# Designing a nanobody against an ABM domain-containing protein from the Parcubacteria group

Target: MIHKLAQFTVREGKLDSAESAIRAFVSAVKASEPDTVIYAAFKKPDGYSFVHIMSFRDEEAERRHRLSEHAKLFTSALYPLCVEPPSFVDLALIGSNTDSIV

Starting nanobody binder (numbered sequentially along the chain): QVQLQESGGGLVQAGGSLRLSCAASGSIDDGFVWTWYRQAPGKQREWVATMNALGKPTYASSVEGRFTLSRDNAKNTVYLQMNSLKPEDTAVYYCNLADYSDQYWGQGTQVTVSS

Predicted structure:
């Protein structure tokens, strides 16, 4: 199981376009990626900063996710709207109240 | 690993032109997005233009109609043609190459537009 966190901040005046791109991307992940166990997109209280949390069954699931057509569309739509490109970090699971990400 | 090299910056008079280049060395997977940013002294970094994975350019409103992106896939290089330059275009210009989770930055090239 591979766990990642993405963070980014959207430029002023670009929130509607960014949130539209995020919603479309999450829908595509839900429809097309059975081996992406978690993809959750959150907005922070400042209204401009976002956190995406994701869990992939294995390395091949992660590779299919990042190389997918819908990921290319999302990167192309979102990244110009950000102050700088999103940052990604790997996470190690310490514990979970659900078995789905173990 | 990918390394980016910007070139083409310099000093130019207002109304003049420059062409910036960003060449990538190493292997580039399908789906990379090429972006130019710029940063003037004391200001936040500003998005300038993006070439998406399908080769379609988009531009910030401040440069649209004056700047043109193009790509040479054989050389793994993008170009930013900057025409009708203004003093407010003075900045360090940075090339960024990103896919979903990986990104690479150039060291920047200085563009100075004098009145």
């Amino acid at each position: 199981m591979i766990h990642k966190l993405a963070q980014f901040t959207v430029r002023e005046g670009k929130l509607d376009s960014a949130e539209s791109a995020i919603r479309a991307f999450v829908s595509a992940v839900k429809a097309s990626e059975p081996d992406t166990v978690i993809y959750a997109a959150f907005k922070k209280p400042d209204g401009y900063s976002f956190v995406h949390i994701m869990s992939f069954r294995d390395e091949e699931a992660e590779r299919r996710h990042r190389l997918s057509e819908h990921a290319k569309l999302f990167t192309s739509a979102l990244y110009p709207l950000c102050v700088e490109p999103p940052s990604f970090v790997d996470l190690a699971l310490i514990g979970s109240n659900t078995d789905s990400i173990v | 690993q990918v390394q980016l090299q910007e070139s083409g910056g310099g000093l130019v008079q207002a109304g003049g032109s420059l062409r910036l280049s960003c060449a990538a060395s190493g292997s580039i997977d399908d789906g990379f997005v090429w972006t130019w940013y710029r940063q003037a002294p004391g200001k936040q970094r500003e998005w300038v233009a993006t070439m998406n994975a399908l080769g379609k350019p988009t531009y910030a409103s401040s440069v649209e109609g004056r700047f043109t992106l193009s790509r040479d896939n054989a050389k793994n290089t993008v170009y930013l043609q900057m025409n009708s330059l203004k003093p407010e275009d003075t900045a360090v210009y940075y090339c960024n190459l990103a896919d979903y989770s990986d990104q690479y930055w150039g060291q920047g090239t200085q563009v100075t537009v004098s009145s």

All structures and binding outcomes here are computed, and only experiments could confirm them.

## 1. Positions 52, 101 and 102

Problem: In the starting binder, Asn52 (CDR2) touches target Ser76. In CDR3, Ser101 touches target Phe88 and Asp102 has no steady partner. What follows from Asn52 to Asp, Ser101 to Gly and Asp102 to Arg?

Solution: The candidate comes out ahead in the prediction and becomes the template for further mutations. Asp52 still touches Ser76, Gly101 makes little contact, and Arg102 lies against target Arg66 despite their like charges. Binder Asp99 gains a backbone hydrogen bond to target Tyr79 as Tyr100 loses one. The loop may settle better, but no single mutation can be credited.

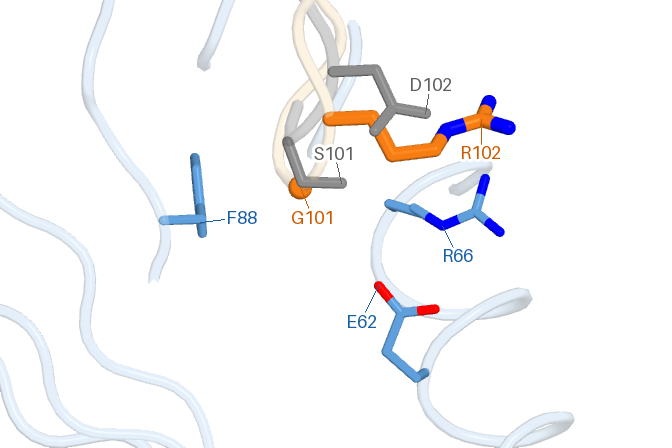
Ser101 to Gly and Asp102 to Arg, with old side chains gray, new ones orange, and target Glu62, Arg66 and Phe88 blue. Dashes in these pictures mark polar contacts in a single prediction; the text goes by what most predictions agree on, which may be fewer bonds.

## 2. Positions 52 and 54

Problem: In CDR2, Asp52 touches target Ser76, while Leu54 grazes Leu73 and Ser76. How do Asp52 to His and Leu54 to Ile fare?

Solution: Predicted affinity is lower, so the template stays. His52 hydrogen-bonds to Ser76 and Ile54 meets target Lys72, but binder Tyr37, Trp47 and Thr50 each lose a contact. The larger histidine may shift the binder.

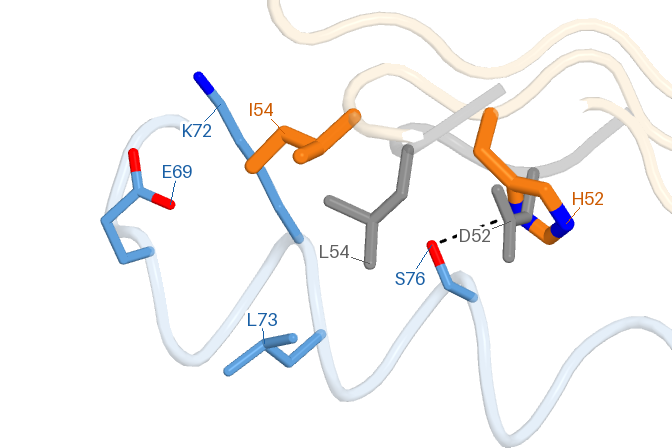
Leu54 to Ile and Asp52 to His near target Glu69, Lys72, Leu73 and Ser76.

## 3. Position 52

Problem: Asp52 rests against Ser76 on a target helix. What does Asp52 to Tyr do?

Solution: The candidate is predicted to bind far worse and is dropped. No reliable pose emerges, so crowding by the large ring is only a plausible explanation.

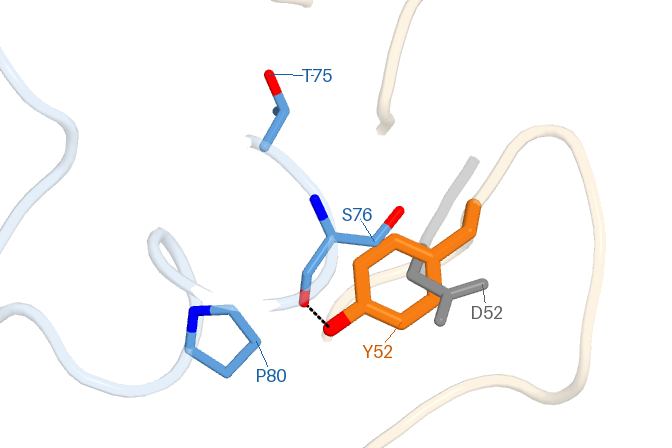
Asp52 to Tyr near target Thr75, Ser76 and Pro80.

## 4. Position 53

Problem: The backbone of CDR2's Ala53 hydrogen-bonds to target Ser76. What is the effect of Ala53 to Pro?

Solution: Predicted affinity is about level, and the template keeps alanine. Proline, which lacks a backbone NH, loses the bond and only brushes target Lys72 and Ser76. Its rigidity may offset that loss.

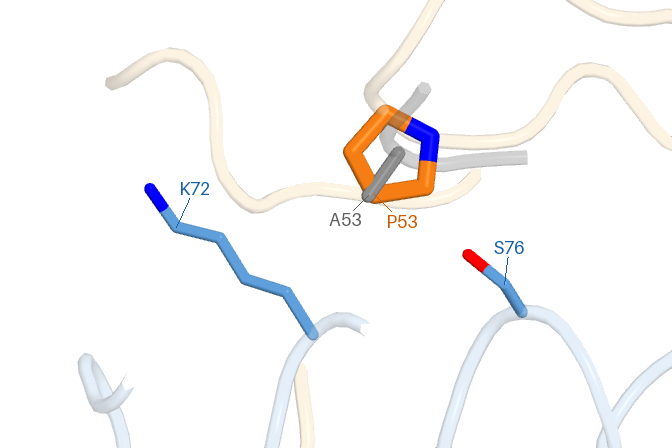
Ala53 to Pro beside target Lys72 and Ser76.

## 5. Positions 101 and 102

Problem: Gly101 grazes target Arg66 and Phe88, and Arg102 lies against Arg66. How do Gly101 to Ser and Arg102 to Tyr compare?

Solution: This is a predicted loss, so neither is kept. Both residues touch Arg66, Ser101 hydrogen-bonds to target Glu62, and binder Tyr100 loses target Thr75. The contacts give no clear explanation, though glycine's flexibility may suit this loop.

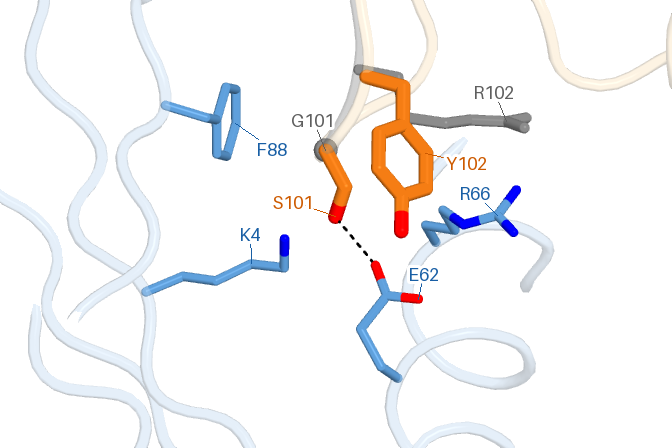
Gly101 to Ser and Arg102 to Tyr near target Lys4, Glu62, Arg66 and Phe88.

## 6. Positions 30, 33 and 100

Problem: In CDR1, Asp30 forms a salt bridge with target Lys72 and Val33 touches Thr75. Tyr100 sits among target aromatics, including Phe25, Phe74 and Phe88, and hydrogen-bonds to target Tyr39 and His52. What about Asp30 to Tyr, Val33 to Ser and Tyr100 to Phe?

Solution: The candidate falls far behind in the prediction and is discarded. Its pose is uncertain. A charge, a nonpolar side chain and a hydroxyl disappear together, and any of them could matter.

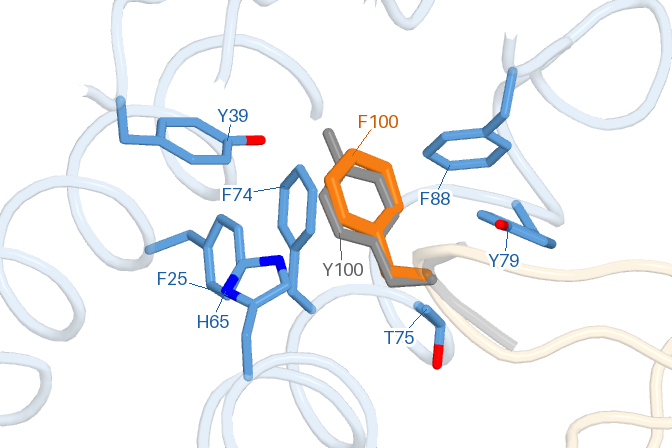
Tyr100 to Phe among target Phe25, Tyr39, His65, Phe74, Thr75, Tyr79 and Phe88.

## 7. Positions 29 and 99

Problem: Asp29 (CDR1) touches target Leu67. Asp99 (CDR3) forms a salt bridge with target Arg66 and a backbone hydrogen bond to Tyr79. What comes of Asp29 to Arg and Asp99 to Pro?

Solution: Predicted affinity is much lower, and the template stands. The binder cannot be placed reliably. Proline cannot form the salt bridge, and a new arginine might repel Arg66.

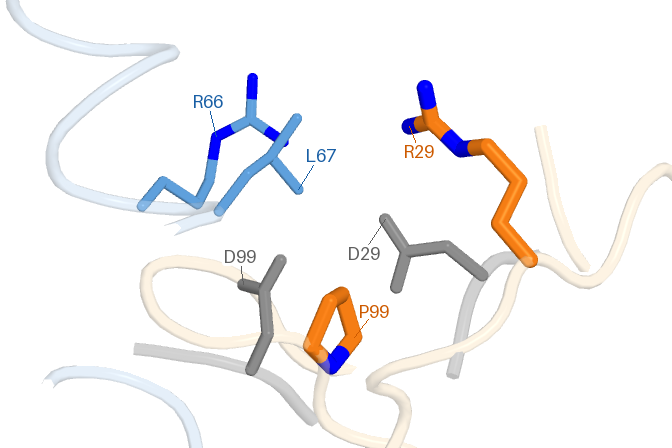
Asp99 to Pro and Asp29 to Arg near target Arg66 and Leu67.

## 8. Positions 31 and 100

Problem: Gly31 (CDR1) skims target Lys72 and Thr75, while Tyr100 fills the aromatic pocket and hydrogen-bonds there. How do Gly31 to Ala and Tyr100 to Val fare?

Solution: The candidate is predicted to bind better and becomes the template. Val100 touches target His65, Arg66, Ala71 and Phe74, Ala31 makes only light contact, and binder Asp52 gains a hydrogen bond to target Ser76. A compact nonpolar residue may let the binder seat better, though Ala31 could also contribute.

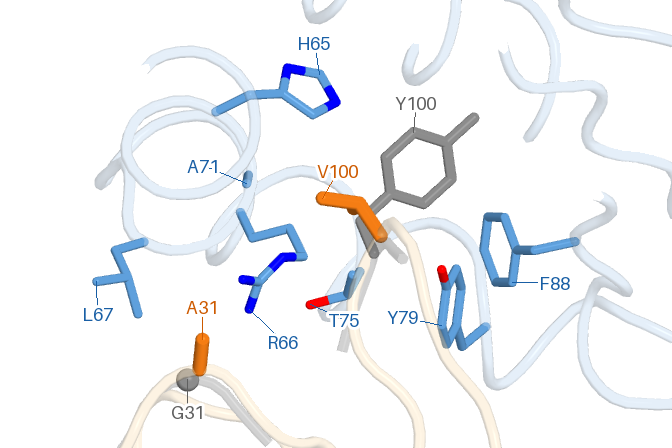
Tyr100 to Val and Gly31 to Ala near target His65, Arg66, Leu67, Ala71, Thr75, Tyr79 and Phe88.

## 9. Positions 30 and 99

Problem: Asp30 pairs with target Lys72, and Asp99 with target Arg66. What follows from Asp30 to Glu and Asp99 to Thr?

Solution: The predicted loss is large, and both are rejected. Thr99 keeps the backbone bond to target Tyr79 but has no charge, while Glu30 switches to Arg66. One salt bridge now replaces two, which probably contributes.

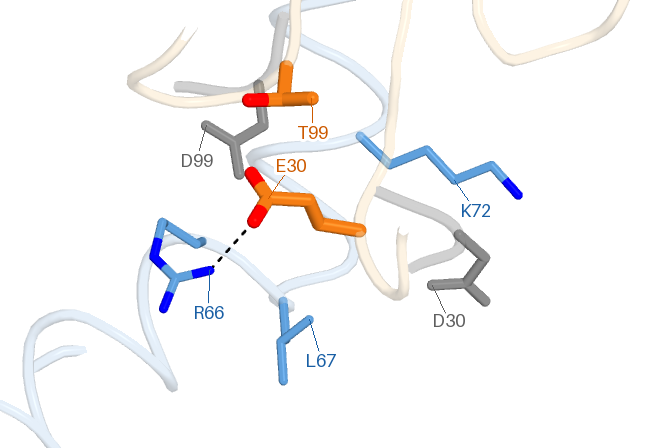
Asp99 to Thr and Asp30 to Glu near target Arg66, Leu67 and Lys72.

## 10. Positions 52, 53 and 54

Problem: Asp52 hydrogen-bonds to target Ser76, and Ala53 and Leu54 touch target Lys72. What do Asp52 to His, Ala53 to Arg and Leu54 to Phe bring?

Solution: The candidate comes out far behind in the prediction and is set aside. His52 hydrogen-bonds to target Lys72, Thr75 and Ser76, but Arg53 and Phe54 find no steady partners, and binder Asp30 loses its salt bridge. The added bulk and positive charge may displace the loops around Lys72.

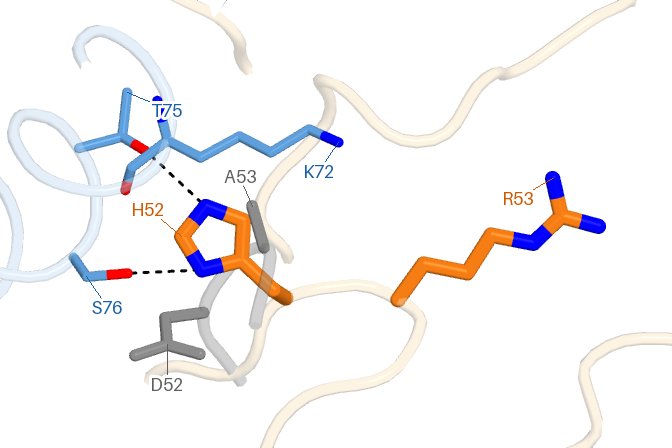
Asp52 to His and Ala53 to Arg near target Lys72, Thr75 and Ser76.

## 11. Position 33

Problem: Val33 rests on target Thr75 and Tyr79. What does Val33 to His do?

Solution: It is predicted to bind much worse, so valine stays. His33 keeps only Thr75, and binder Thr50 loses target Pro80. A larger, polar ring probably fits this nonpolar patch poorly.

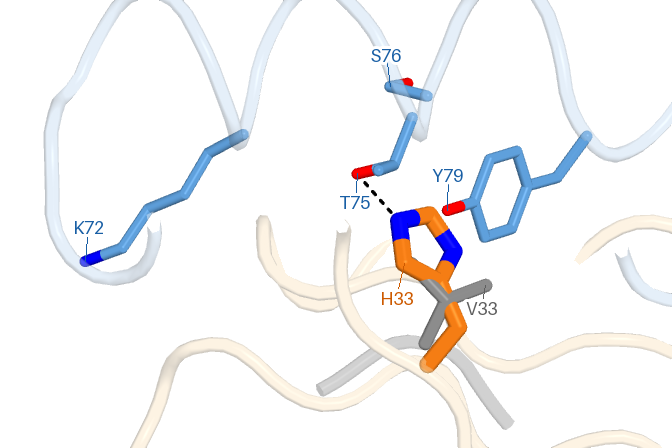
Val33 to His near target Lys72, Thr75, Ser76 and Tyr79.

## 12. Positions 29, 54 and 100

Problem: Asp29 touches target Leu67, Leu54 touches Lys72, and Val100 sits by His65 and Phe74. How do Asp29 to Leu, Leu54 to Thr and Val100 to Ser compare?

Solution: Predicted affinity is lower, and the template is unchanged. Leu29 keeps Leu67, Thr54 loses steady contact, and Ser100 only skims the pocket. Putting small polar residues in place of two nonpolar ones may be the cost.

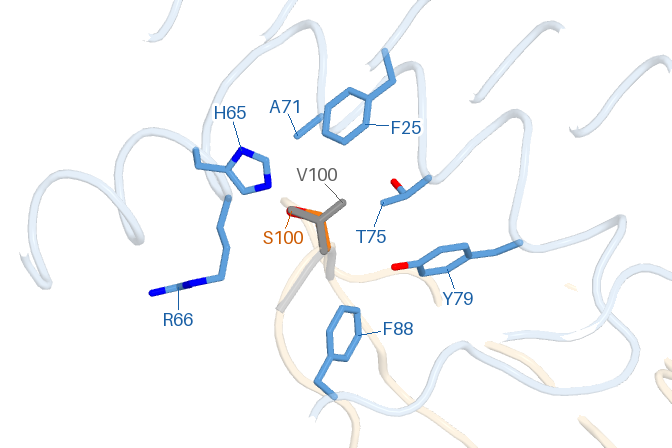
Val100 to Ser among target Phe25, His65, Arg66, Ala71, Thr75, Tyr79 and Phe88.

## 13. Positions 52 and 100

Problem: Asp52 hydrogen-bonds to target Ser76, and Val100 contacts target His65, Arg66, Ala71 and Phe74. What about Asp52 to Glu and Val100 to Glu?

Solution: The result is a large predicted loss, and neither carries forward. The longer Glu52 loses the hydrogen bond. Glu100 hydrogen-bonds to His65 but places a charge beside target Phe25 and Phe74, where shedding water is likely costly.

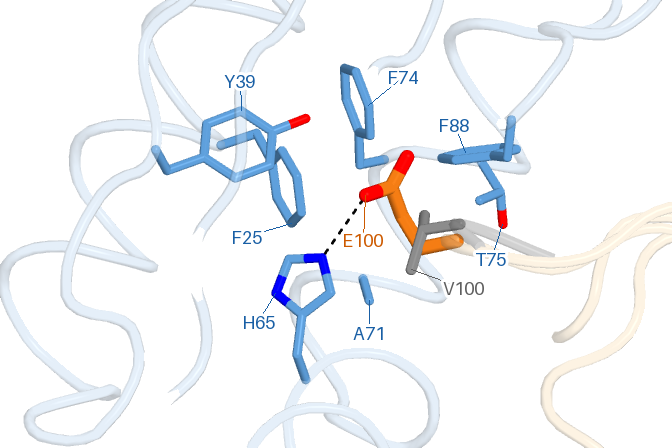
Val100 to Glu among target Phe25, Tyr39, His65, Ala71, Phe74, Thr75 and Phe88.

## 14. Positions 30 and 50

Problem: Asp30 pairs with target Lys72, and Thr50 (CDR2) touches target Pro80. What comes of Asp30 to Tyr and Thr50 to Pro?

Solution: The candidate lands far behind in the prediction and is dropped. Pro50 still touches Pro80, but Tyr30 has no steady partner and binder Asp52 loses its hydrogen bond. Either the missing salt bridge or backbone strain from proline could be responsible.

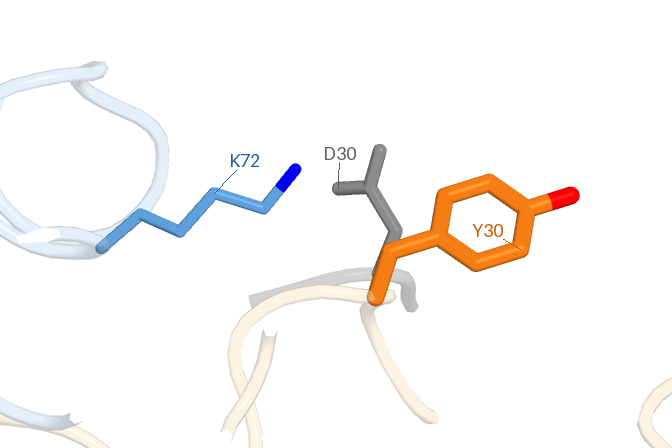
Asp30 to Tyr near target Lys72.

## 15. Position 53

Problem: In the current template, Ala53 touches target Lys72 and no longer hydrogen-bonds to Ser76. How does Ala53 to Pro fare here?

Solution: This is a predicted gain, and proline joins the template. Pro53 keeps Lys72, and binder Arg102 regains contact with target Arg66. Unlike in candidate 4, there is no backbone bond to sacrifice, so stiffening the loop may now pay off.

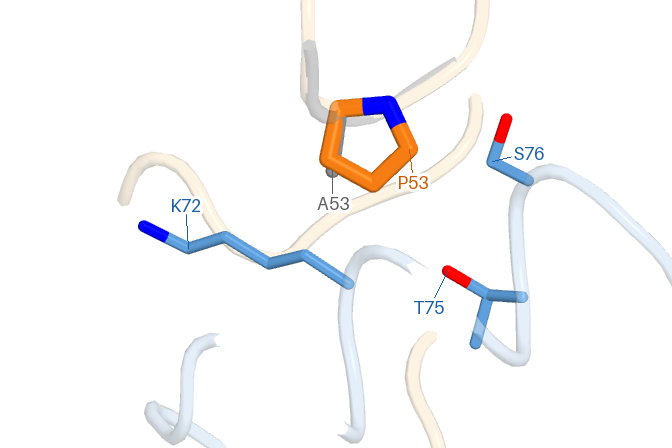
Ala53 to Pro near target Lys72, Thr75 and Ser76.

## 16. Positions 54 and 58

Problem: In CDR2, Leu54 only brushes target Leu73, and Thr58 brushes target Pro80. What do Leu54 to Tyr and Thr58 to Val bring?

Solution: Predicted affinity is higher, making this the new template. Tyr54 lies along target Glu69, Lys72, Leu73 and Ser76 and hydrogen-bonds to Glu69, while Val58 remains peripheral. A ring with a polar tip seems suited to this mixed surface, although the two mutations are not separated.

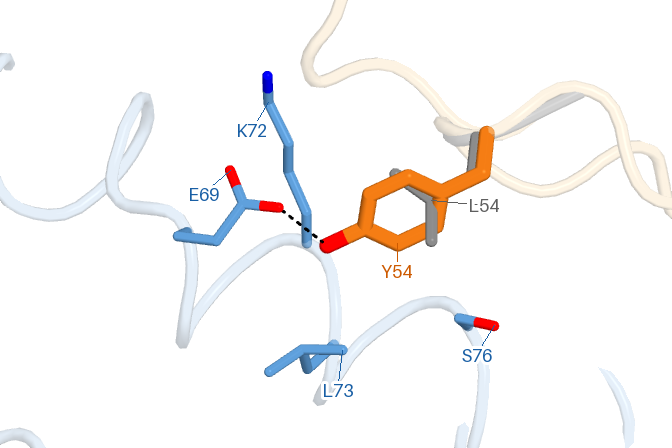
Leu54 to Tyr beside target Glu69, Lys72, Leu73 and Ser76.

## 17. Positions 53 and 101

Problem: Pro53 rests on target Lys72 and Ser76, and Gly101 skims target Lys4, Arg66 and Phe88. What follows from Pro53 to Asp and Gly101 to Met?

Solution: The candidate is predicted to bind worse and is not kept. Met101 reaches target Lys4, Phe56, Glu62 and Arg66, but Asp53 has no steady contact and binder Asp29 and Ala31 leave target Leu67. The new packing apparently fails to repay those losses.

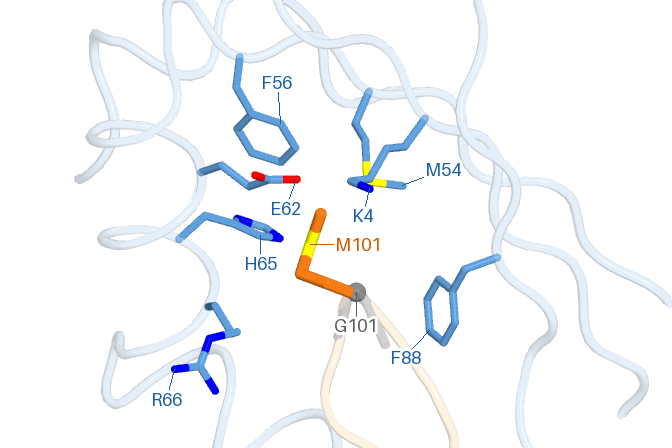
Gly101 to Met among target Lys4, Met54, Phe56, Glu62, His65, Arg66 and Phe88.

## 18. Positions 54 and 100

Problem: Tyr54 lies along the target helix and hydrogen-bonds to Glu69, while Val100 sits by target His65 and Phe74. How do Tyr54 to Asp and Val100 to Tyr compare?

Solution: Predicted affinity is far lower, so the template holds. Tyr100 recovers its hydrogen bonds to target Tyr39 and His52, but Asp54 loses steady contact and binder Val33, Trp47 and Asp52 each lose an interaction. Glu69 may repel Asp54, and the bulky Tyr100 may shift the binder.

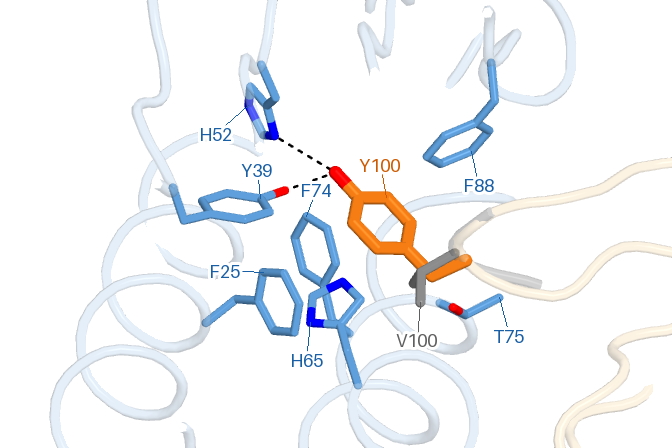
Val100 to Tyr among target Phe25, Tyr39, His52, His65, Phe74, Thr75 and Phe88.

## 19. Positions 99 and 100

Problem: Asp99 binds target Arg66 and Tyr79, and Val100 contacts target His65, Arg66, Ala71 and Phe74. What about Asp99 to Glu and Val100 to Ala?

Solution: The two designs are about even in the prediction, and the template stays. Glu99 preserves both interactions, Ala100 touches the pocket only lightly, and binder Asp29 gains a salt bridge to Arg66. With the charge retained, close packing at 100 appears dispensable.

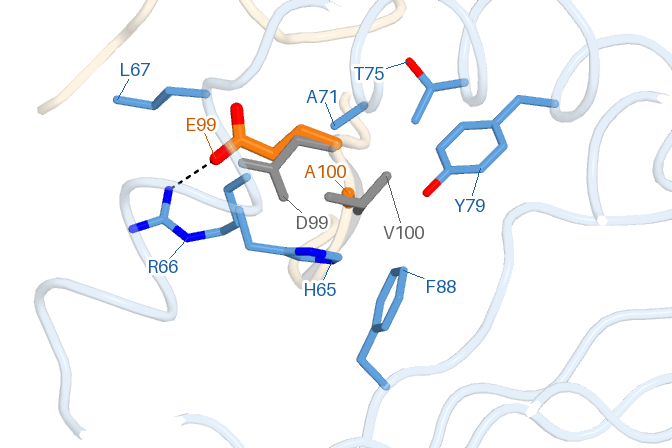
Val100 to Ala and Asp99 to Glu near target His65, Arg66, Leu67, Ala71, Thr75, Tyr79 and Phe88.

## What the predictions favor

Candidate 16 is the best overall, predicted to bind far better than the start and with a confidently modelled interface. It carries Ala31, Asp52, Pro53, Tyr54, Val58, Val100, Gly101 and Arg102.

Final sequence: QVQLQESGGGLVQAGGSLRLSCAASGSIDDAFVWTWYRQAPGKQREWVATMDPYGKPVYASSVEGRFTLSRDNAKNTVYLQMNSLKPEDTAVYYCNLADVGRQYWGQGTQVTVSS

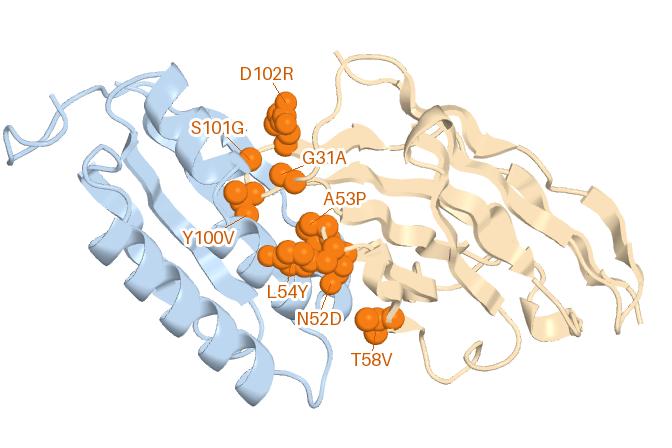
The final complex, with the target pale blue, the binder pale orange and side chains that differ from the start as orange spheres.

The predictions favor acidic partners for the target's two helical positive charges: binder Asp30 for Lys72, and Asp or Glu at 99 for Arg66. Along target Glu69 to Tyr79, they favor nonpolar Val33, short Asp52, rigid Pro53 and a tyrosine at 54. Near target His65 and Phe74, they favor a small nonpolar residue at 100, followed by glycine. Binder Tyr37, Trp47, Gln103 and Trp105 hold the patch around target Pro80 and Pro85, though none is varied here.

The changes to avoid, mostly inferred from combined mutations, are losing either salt bridge, enlarging 33 or 52, placing small polar residues at 54, and putting serine or a charge at 100. Extra contacts at one position often fail to bring a predicted gain when others are lost elsewhere.